# Designing a minibinder against a bacterial DUF192 protein

The surface that the binder covered on this bacterial DUF192 domain-containing protein consisted mostly of loops. It offered a nonpolar patch of leucines and prolines, exposed backbone groups, a few aromatic rings and several positively charged arginines.

Target sequence: MTVLTLLAVLSCARHKLPTAVVRVGDVPVKVELATTPDTRSLGLKHRDSMPQDEGMLFMYPQTHLRSFWMQDTRIPLSIAFADEDGKIVRIADMSPFSTDRVPSLYPVRYALEMNKGWFAKNGVEKGDVLGEIPNVNVE

Starting minibinder, 84 residues: SFFSDFEREARREIRREFGSDGDRARQIDSLFDALMEVMNEQAAAGASLDEILALVDSYDDEDDLAEALEEFRRLFREYVRQQQ

The two are predicted to dock like this:
């Protein structure tokens, strides 16, 4: 692997995704925004770590039943699925590298991935609301 | 489980048709496990078969299992008709 190839890999791992601050209940959270099929499919794959109180917000153009997995994902994560009003309908933990699908159980418009345990630590439960969601283009 | 006979028969049929190797079979099992989790949760919450069918029809899977998913929907739609 050449120096140029290594730099490209490190650059991809840092991603230049847009960011925003959302509200998870009353807790402000800085998130990267995955707003396209490619960025959603990549997600947090290949990353070694994520700041403990930051996350990734997956945004979709339609409200559908969805599922997530941990293919190529080494960071232990928890996921919160939210409907079109930002209401959290499911929270689940996900094991590194698992290809078991974790379904949303209900139609959702958003999914928020945080470091594993973040929701429990901050008292976030099903029924809490994801607020201040940015109005950006979603594909 | 609210759908154990359907699950057993549909999983066997779809694995036979689309599960050409061990990797593909695992992916199909993972899809089935997710769909069955949804269906059982909804049935436990009191959803009708028609409501559950609409949810299954709305499943958006960005993975390369579209044909297996469509066959699952076809089989479940037929199952729902037979209960009516």
């Amino acid at each position: 692997m050449t120096v140029l190839t290594l730099l490209a890999v490190l650059s991809c791992a840092r991603h230049k995704l847009p960011t925003a601050v959302v509200r998870v209940g009353d807790v402000p959270v800085k998130v990267e925004l995955a707003t396209t099929p490619d960025t959603r499919s990549l997600g947090l794959k290949h990353r070694d770590s994520m700041p403990q109180d930051e996350g990734m917000l997956f945004m979709y153009p339609q409200t559908h039943l969805r599922s997530f997995w941990m293919q190529d994902t080494r960071i232990p994560l928890s996921i919160a699925f939210a409907d079109e009003d930002g209401k959290i309908v499911r929270i689940a933990d996900m094991s590194p590298f698992s290809t078991d699908r974790v379904p949303s159980l209900y139609p959702v418009r958003y999914a928020l991935e945080m470091n594993k345990g973040w929701f429990a630590k901050n008292g976030v439960e099903k029924g809490d609301v994801l607020g201040e969601i940015p109005n950006v283009n979603v594909e | 489980s609210f759908f154990s006979d359907f699950e057993r028969e549909a999983r066997r049929e779809i694995r036979r048709e689309f599960g050409s190797d061990g990797d593909r079979a695992r992916q199909i099992d993972s899809l089935f496990d997710a769909l069955m989790e949804v269906m059982n949760e909804q049935a436990a919450a009191g959803a009708s078969l028609d409501e559950i069918l609409a949810l299954v029809d709305s499943y958006d899977d960005e993975d390369d299992l579209a044909e297996a998913l469509e066959e699952f929907r076809r089989l479940f739609r037929e199952y729902v008709r037979q209960q009516q």

At the start, the binder's second helix lay along the target loop from Thr99 to Leu105, and its third helix touched the target's Pro107. The following binder loop, Tyr59 to Asp63, met the target's His64 to Ser67, as well as Trp69, Arg40 and Arg101.

Every structure and outcome here came from computational prediction, not from laboratory measurement.

## Variant 1: S30W

With S30W, predicted binding came out far weaker than for the starting design. The binder's Ser30, in helix 2, had hydrogen bonded to the target backbone at Thr99 and Arg101. With tryptophan, the binder could not be placed reliably. A serine so close to the target backbone probably left little room for a bulky ring.

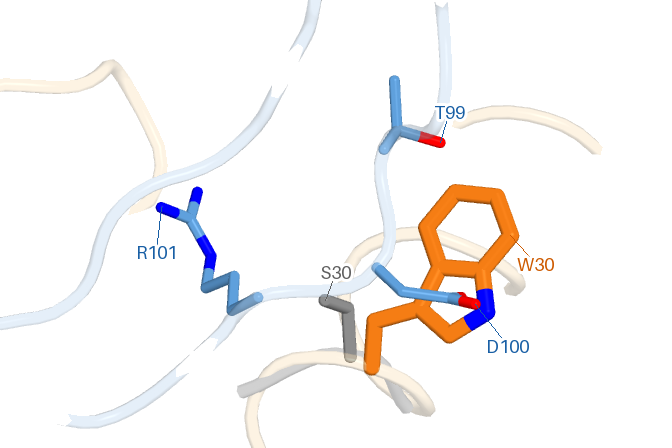
S30W beside the target's Thr99, Asp100 and Arg101, with the old side chain gray, the new one orange and target residues blue. These views use one predicted model apiece and draw its polar contacts as dashes; the text counts only contacts that most of the models share.

## Variant 2: D61Y

The D61Y variant's computed affinity was lower than that of the starting design. Asp61, in the binder loop, had formed a salt bridge with the target's Arg101, whereas tyrosine found no lasting partner. New packing between the binder's Tyr59 and the target's Arg66 apparently did not make up for the lost charge pair.

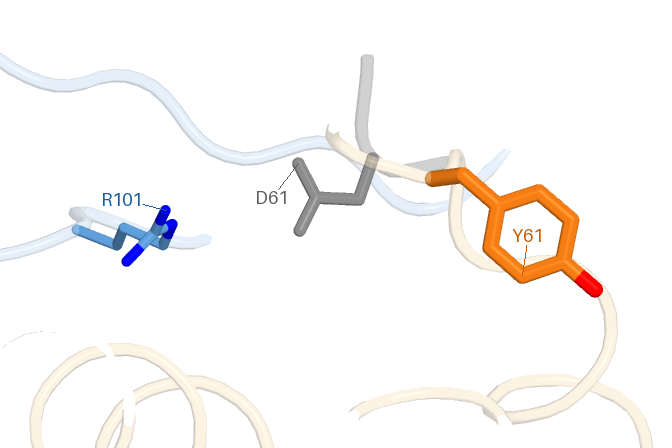
D61Y beside the target's Arg101.

## Variant 3: S58T

S58T improved modelled binding over the starting design. Ser58, in binder helix 3, had only grazed the target's His64 and Leu65. Threonine rested against His64 and hydrogen bonded to the Leu65 backbone. Its extra methyl group plausibly added packing while orienting the hydroxyl. This variant became the best design so far.

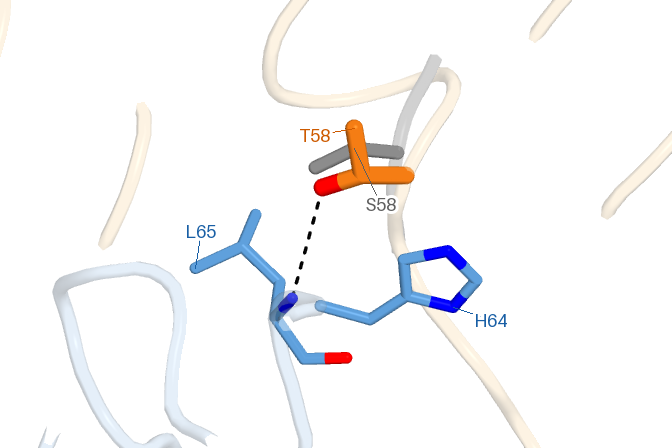
S58T with the target's His64 and Leu65.

## Variant 4: S30Y

S30Y in the binder was expected to lower affinity relative to the best design so far. Tyrosine lay against the target's Thr99 and Asp100 but gave up serine's hydrogen bonds, and the binder's Gln27 lost its backbone hydrogen bond to the target's Arg101. As with tryptophan, bulk seemed a poor substitute for a small, well-placed hydroxyl.

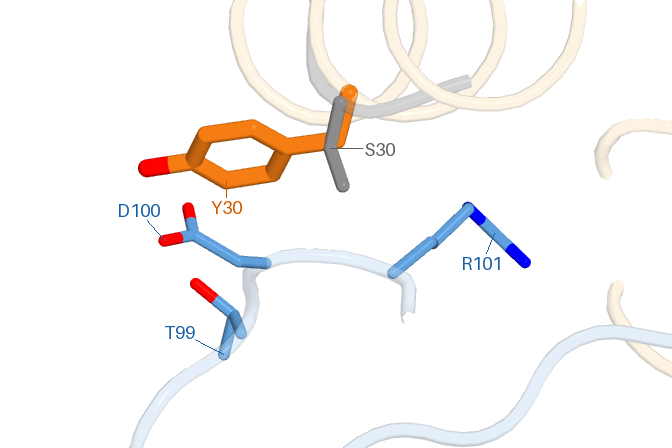
S30Y near the target's Thr99, Asp100 and Arg101.

## Variant 5: A34K

Once the binder acquired A34K, the complex was predicted to be far less stable. Ala34, a helical turn beyond Ser30, had sat against the target's Pro103. Lysine yielded no dependable arrangement of the complex, suggesting that this close approach could not accommodate a long, charged side chain.

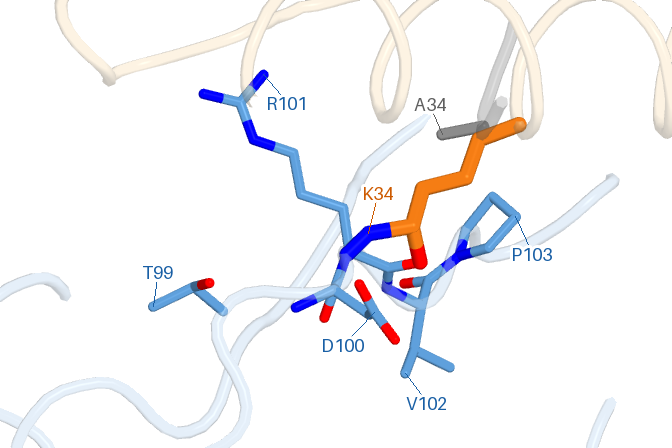
A34K along the target stretch from Thr99 to Pro103.

## Variant 6: E37D, V38I and Y59L

Together, E37D, V38I and Y59L pushed predicted binding downward. The binder's shorter Asp37 lost the salt bridge to the target's Arg90 and only brushed Pro103 and Leu105. Ile38 kept valine's contacts with the target's Leu65, Pro103 and Leu105. Leu59 touched the target's Leu65 and Arg66, but lost tyrosine's packing and hydrogen bond with Ser67. The decline could not be assigned to any one replacement.

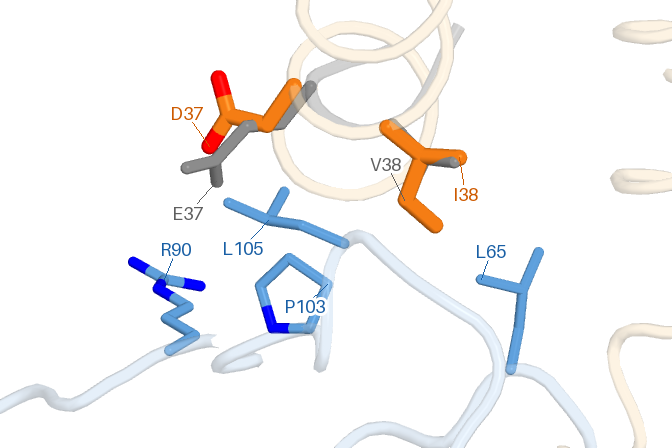
V38I and E37D with the target's Leu65, Arg90, Pro103 and Leu105.

## Variant 7: D60S

With D60S, computed binding came out about equal to that of the best design so far. Serine in the binder loop preserved aspartate's packing against the target's His64 and its backbone-to-backbone hydrogen bond with Leu65. The salt bridge to the target's Arg66 disappeared, so that charge pair appeared dispensable. The replacement was not carried forward.

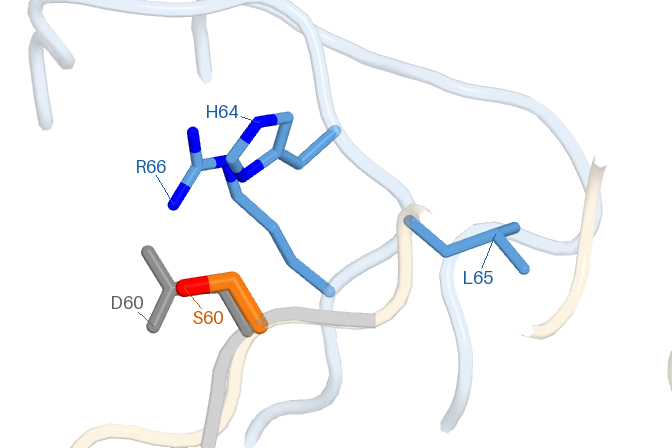
D60S beside the target's His64, Leu65 and Arg66.

## Variant 8: Q42H

The Q42H variant's predicted affinity was higher than that of the best design so far. Gln42, in binder helix 2, had hydrogen bonded to the backbone of the target's Leu105. Histidine kept that bond and also leaned on the target's Tyr106, while the binder's Gln27 gained contact with the target's Trp69. An imidazole can combine hydrogen bonding with ring packing, which may explain the gain. Q42H was carried forward alongside S58T.

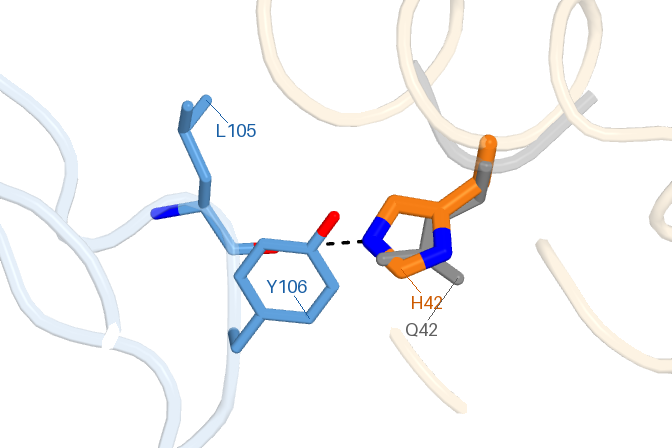
Q42H with the target's Leu105 and Tyr106.

## Variant 9: Y59F

Under Y59F, modelled binding held steady. Phenylalanine in the binder loop still covered the target's Leu65 and Ser67, although it lacked the hydroxyl that had hydrogen bonded to Ser67. The ring therefore seemed to matter more than the hydroxyl. The best design so far was unchanged.

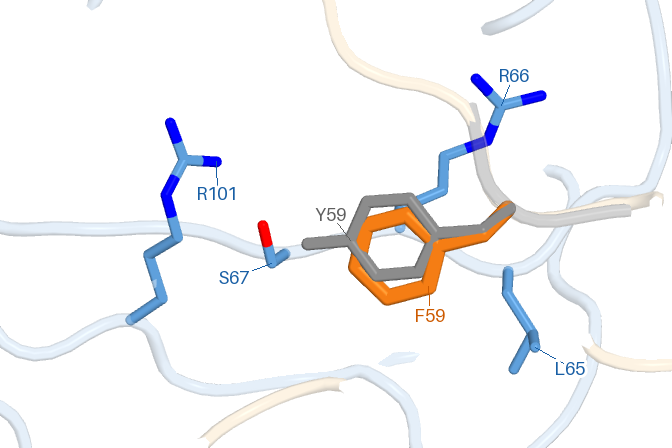
Y59F among the target's Leu65, Arg66, Ser67 and Arg101.

## Variant 10: D23E

D23E in the binder was expected to leave affinity intact. Asp23, in helix 2, had made no persistent contact, and the longer glutamate only just reached the target's Gln71. Keeping the same charge at the rim of the interface apparently changed little, and Asp23 stayed.

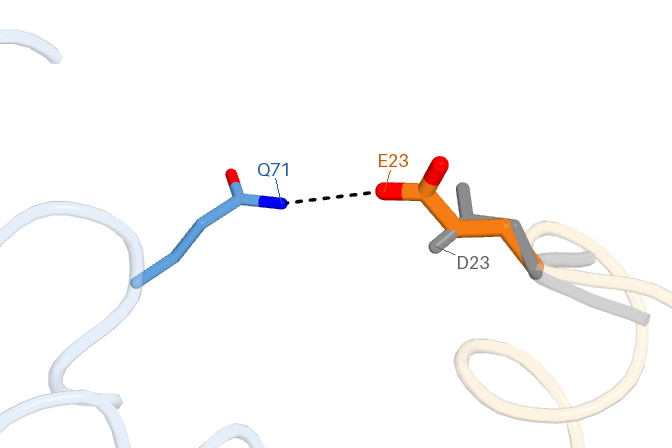
D23E near the target's Gln71.

## Variant 11: F2I

When the binder acquired F2I, the modelled complex was about as stable as before. Neither phenylalanine nor isoleucine, in the loop at the binder's amino terminus, engaged the target steadily, consistent with the lack of effect. Phe2 was retained.

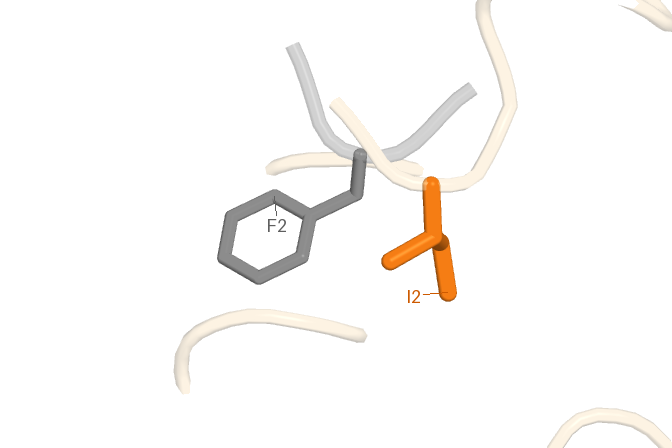
F2I, with no target residue close enough to be drawn.

## Variant 12: H42M

H42M drove predicted binding sharply downward. Methionine kept neither histidine's hydrogen bond to the target's Leu105 backbone nor its contact with Tyr106. Farther away, the binder's Thr58 lost its hydrogen bond to the target's Leu65, and Tyr59 its packing against the target's Ser67. Since glutamine and histidine had both bonded to Leu105, polar hydrogen bonding looked important here. His42 stayed.

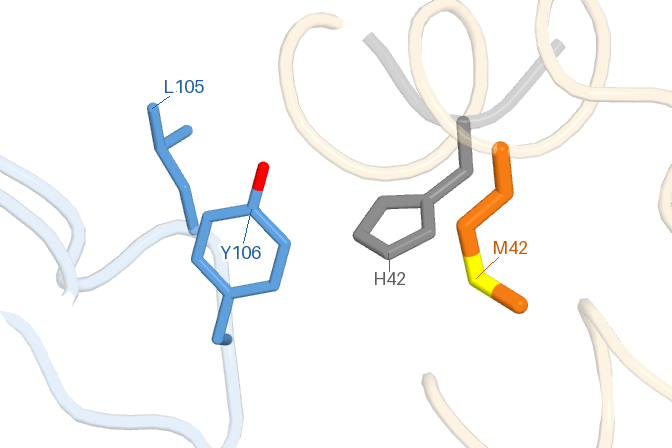
H42M with the target's Leu105 and Tyr106.

## Variant 13: E37A

With E37A, predicted binding came out about level with the best design so far. Alanine gave up the salt bridge to the target's Arg90 and most contact with Pro103 and Leu105. Elsewhere, the binder's Glu41 gained packing against the target's Tyr106, while Tyr59 lost packing against the target's Ser67, and Asp60 a hydrogen bond to the target's His64. Glu37 thus seemed dispensable despite its contacts, though it remained in the design.

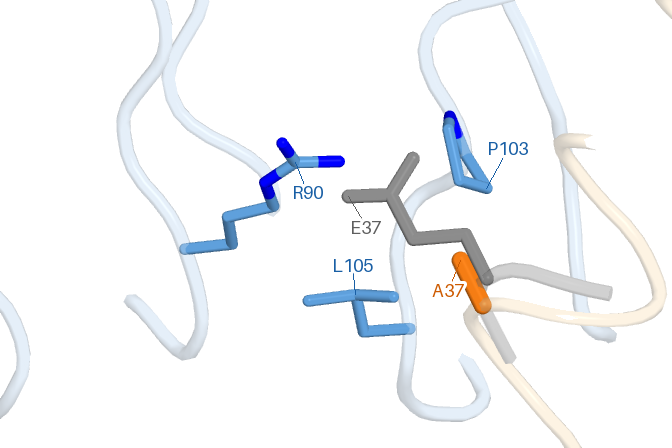
E37A beside the target's Arg90, Pro103 and Leu105.

## Variant 14: E37Q, E41T and L55S

The variant combining E37Q, E41T and L55S had lower computed affinity than the best design so far. The binder's Gln37 still touched the target's Pro103 and Leu105 but lacked the Arg90 salt bridge. Thr41 lost glutamate's hydrogen bond to the target's Tyr106. In helix 3, Leu55 had nestled against the target's Leu65 and Pro107, whereas serine scarcely reached Leu65.

The binder's Thr58 also lost its hydrogen bond to the target's Leu65, and Tyr59 its packing against the target's Ser67. Given the tolerance for E37A, the lost leucine packing was a plausible cause, but it was not tested alone.

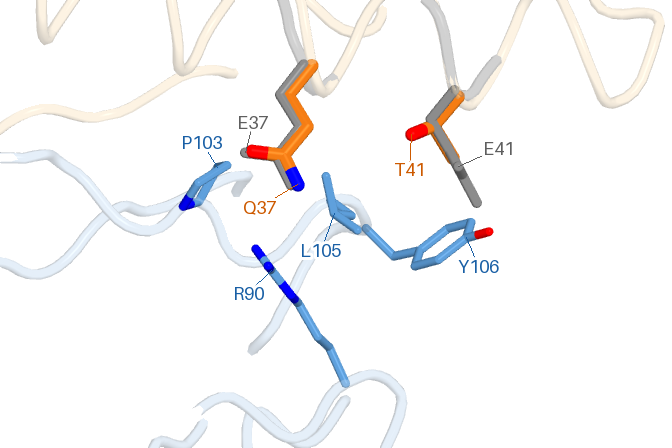
E37Q and E41T with the target's Arg90, Pro103, Leu105 and Tyr106.

## Variant 15: L31K, L55H and E62N

Under L31K, L55H and E62N, modelled binding deteriorated greatly, and the binder sat differently on the target. Lys31 lost leucine's light touch on the target's Arg101, and Asn62 lost glutamate's salt bridge to the target's Arg40. His55 no longer met the target's Pro107, instead touching His64 and Leu65 and hydrogen bonding to the Leu65 backbone. Making the binder less negative against an arginine-rich surface may have hurt, as may the loss of nonpolar side chains, but these effects could not be separated.

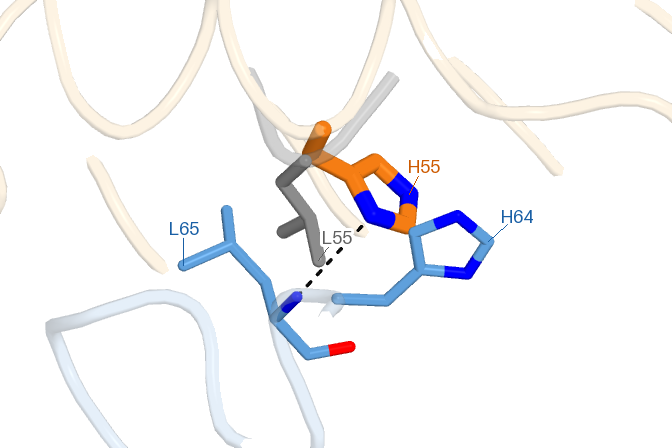
L55H near the target's His64 and Leu65, with the old binder laid onto the new pose.

## Variant 16: V56L, Y59F and D64G

V56L, Y59F and D64G in the binder were together expected to raise affinity. Leu56, like valine, only skimmed the target's Leu65. Phe59 kept the ring against the target's Leu65 and Ser67 without the hydrogen bond, and binder position 64 had no steady contact before or after.

Nearby, the binder's Glu62 and Asp63 gained packing against the target's Pro37 and Trp69, respectively. Asp63 lost its salt bridge to the target's Arg101, and Thr58 its side-chain hydrogen bond to the target's Leu65. Glycine may have let the loop settle differently, but the contacts did not clearly explain the gain. Y59F alone had been neutral, which pointed to the other replacements or the combination. All three were carried forward.

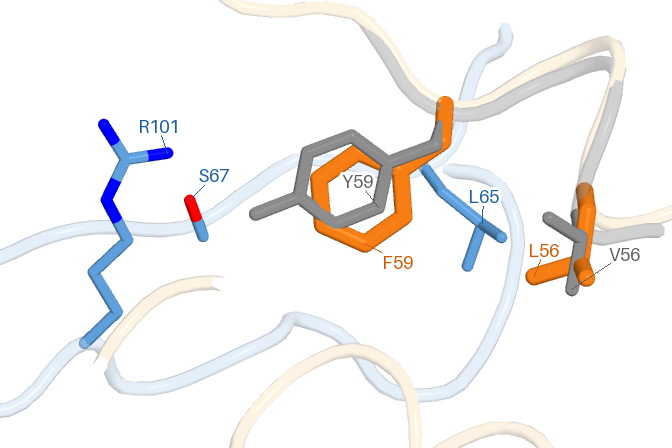
Y59F and V56L with the target's Leu65, Ser67 and Arg101.

## Variant 17: E41I

With the binder carrying E41I, the complex was predicted to be about as stable as before. Isoleucine exchanged glutamate's hydrogen bond and packing with the target's Tyr106 for nonpolar contact with Leu105. The binder's Thr58 and Asp63 gained hydrogen bonds to the target's Leu65 backbone and Ser41, respectively. Meanwhile, Leu31 lost its packing against the target's Arg101, and Glu37 its hold on the target's Arg90 and Pro103. Gains and losses apparently balanced, and Glu41 stayed.

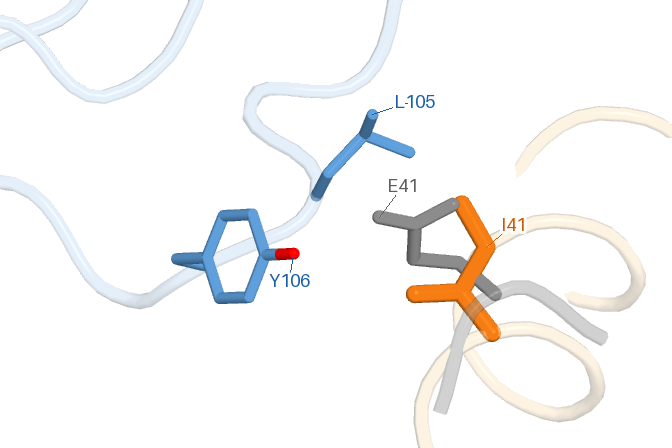
E41I beside the target's Leu105 and Tyr106.

## Variant 18: L65Y

L65Y moved computed binding essentially nowhere. The binder's own Leu65, a loop residue, had lightly touched the target's Arg101, and tyrosine merely brushed Trp69 and Arg101. The larger ring seemed to find no useful packing and was not kept.

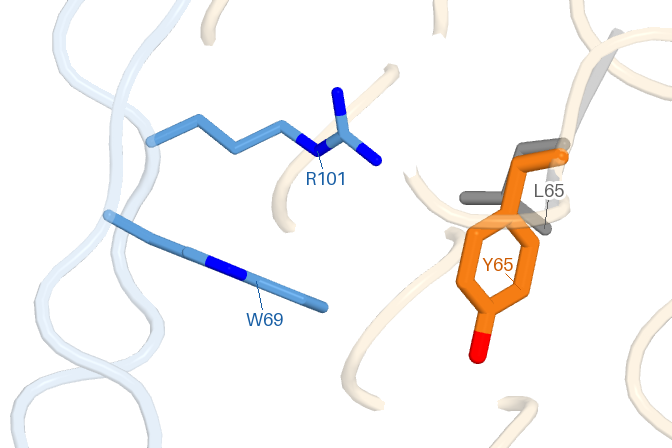
The binder's L65Y near the target's Trp69 and Arg101.

## The final design

The best design overall was variant 16, carrying Q42H, V56L, S58T, Y59F and D64G. It was predicted to bind far better than the starting design, with a confidently modelled interface.

Final sequence: SFFSDFEREARREIRREFGSDGDRARQIDSLFDALMEVMNEHAAAGASLDEILALLDTFDDEDGLAEALEEFRRLFREYVRQQQ

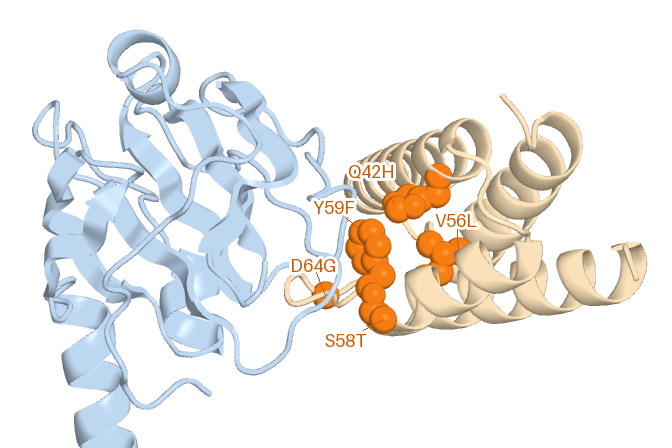
The whole final complex, with the target pale blue, the binder pale orange and side chains that differ from the start as orange spheres.

## What this target wants from a binder

Along binder helix 2, the predictions favored small residues at the close approaches: serine at 30 for the target backbone at Thr99 and Arg101, and alanine at 34 against the target's Pro103. At 42 they favored histidine, which bonded to the target's Leu105 backbone while touching Tyr106. The binder's Val38 and Leu55 covered the leucine and proline patch, although neither was varied alone.

Against the target's His64 to Ser67, the predictions favored threonine at binder position 58 and accepted tyrosine or phenylalanine at 59, with backbone hydrogen bonding at 60. They favored aspartate at 61, facing the target's Arg101, and Leu56, Phe59 and Gly64 as a group. Binder positions 37, 41 and 60 each tolerated losing their charge.

The changes to avoid, by these predictions, were large rings at 30, lysine at 34, methionine at 42 and tyrosine at 61. Polar residues at 55 and loss of the acid at 62 were also suspect, though tested only in combinations.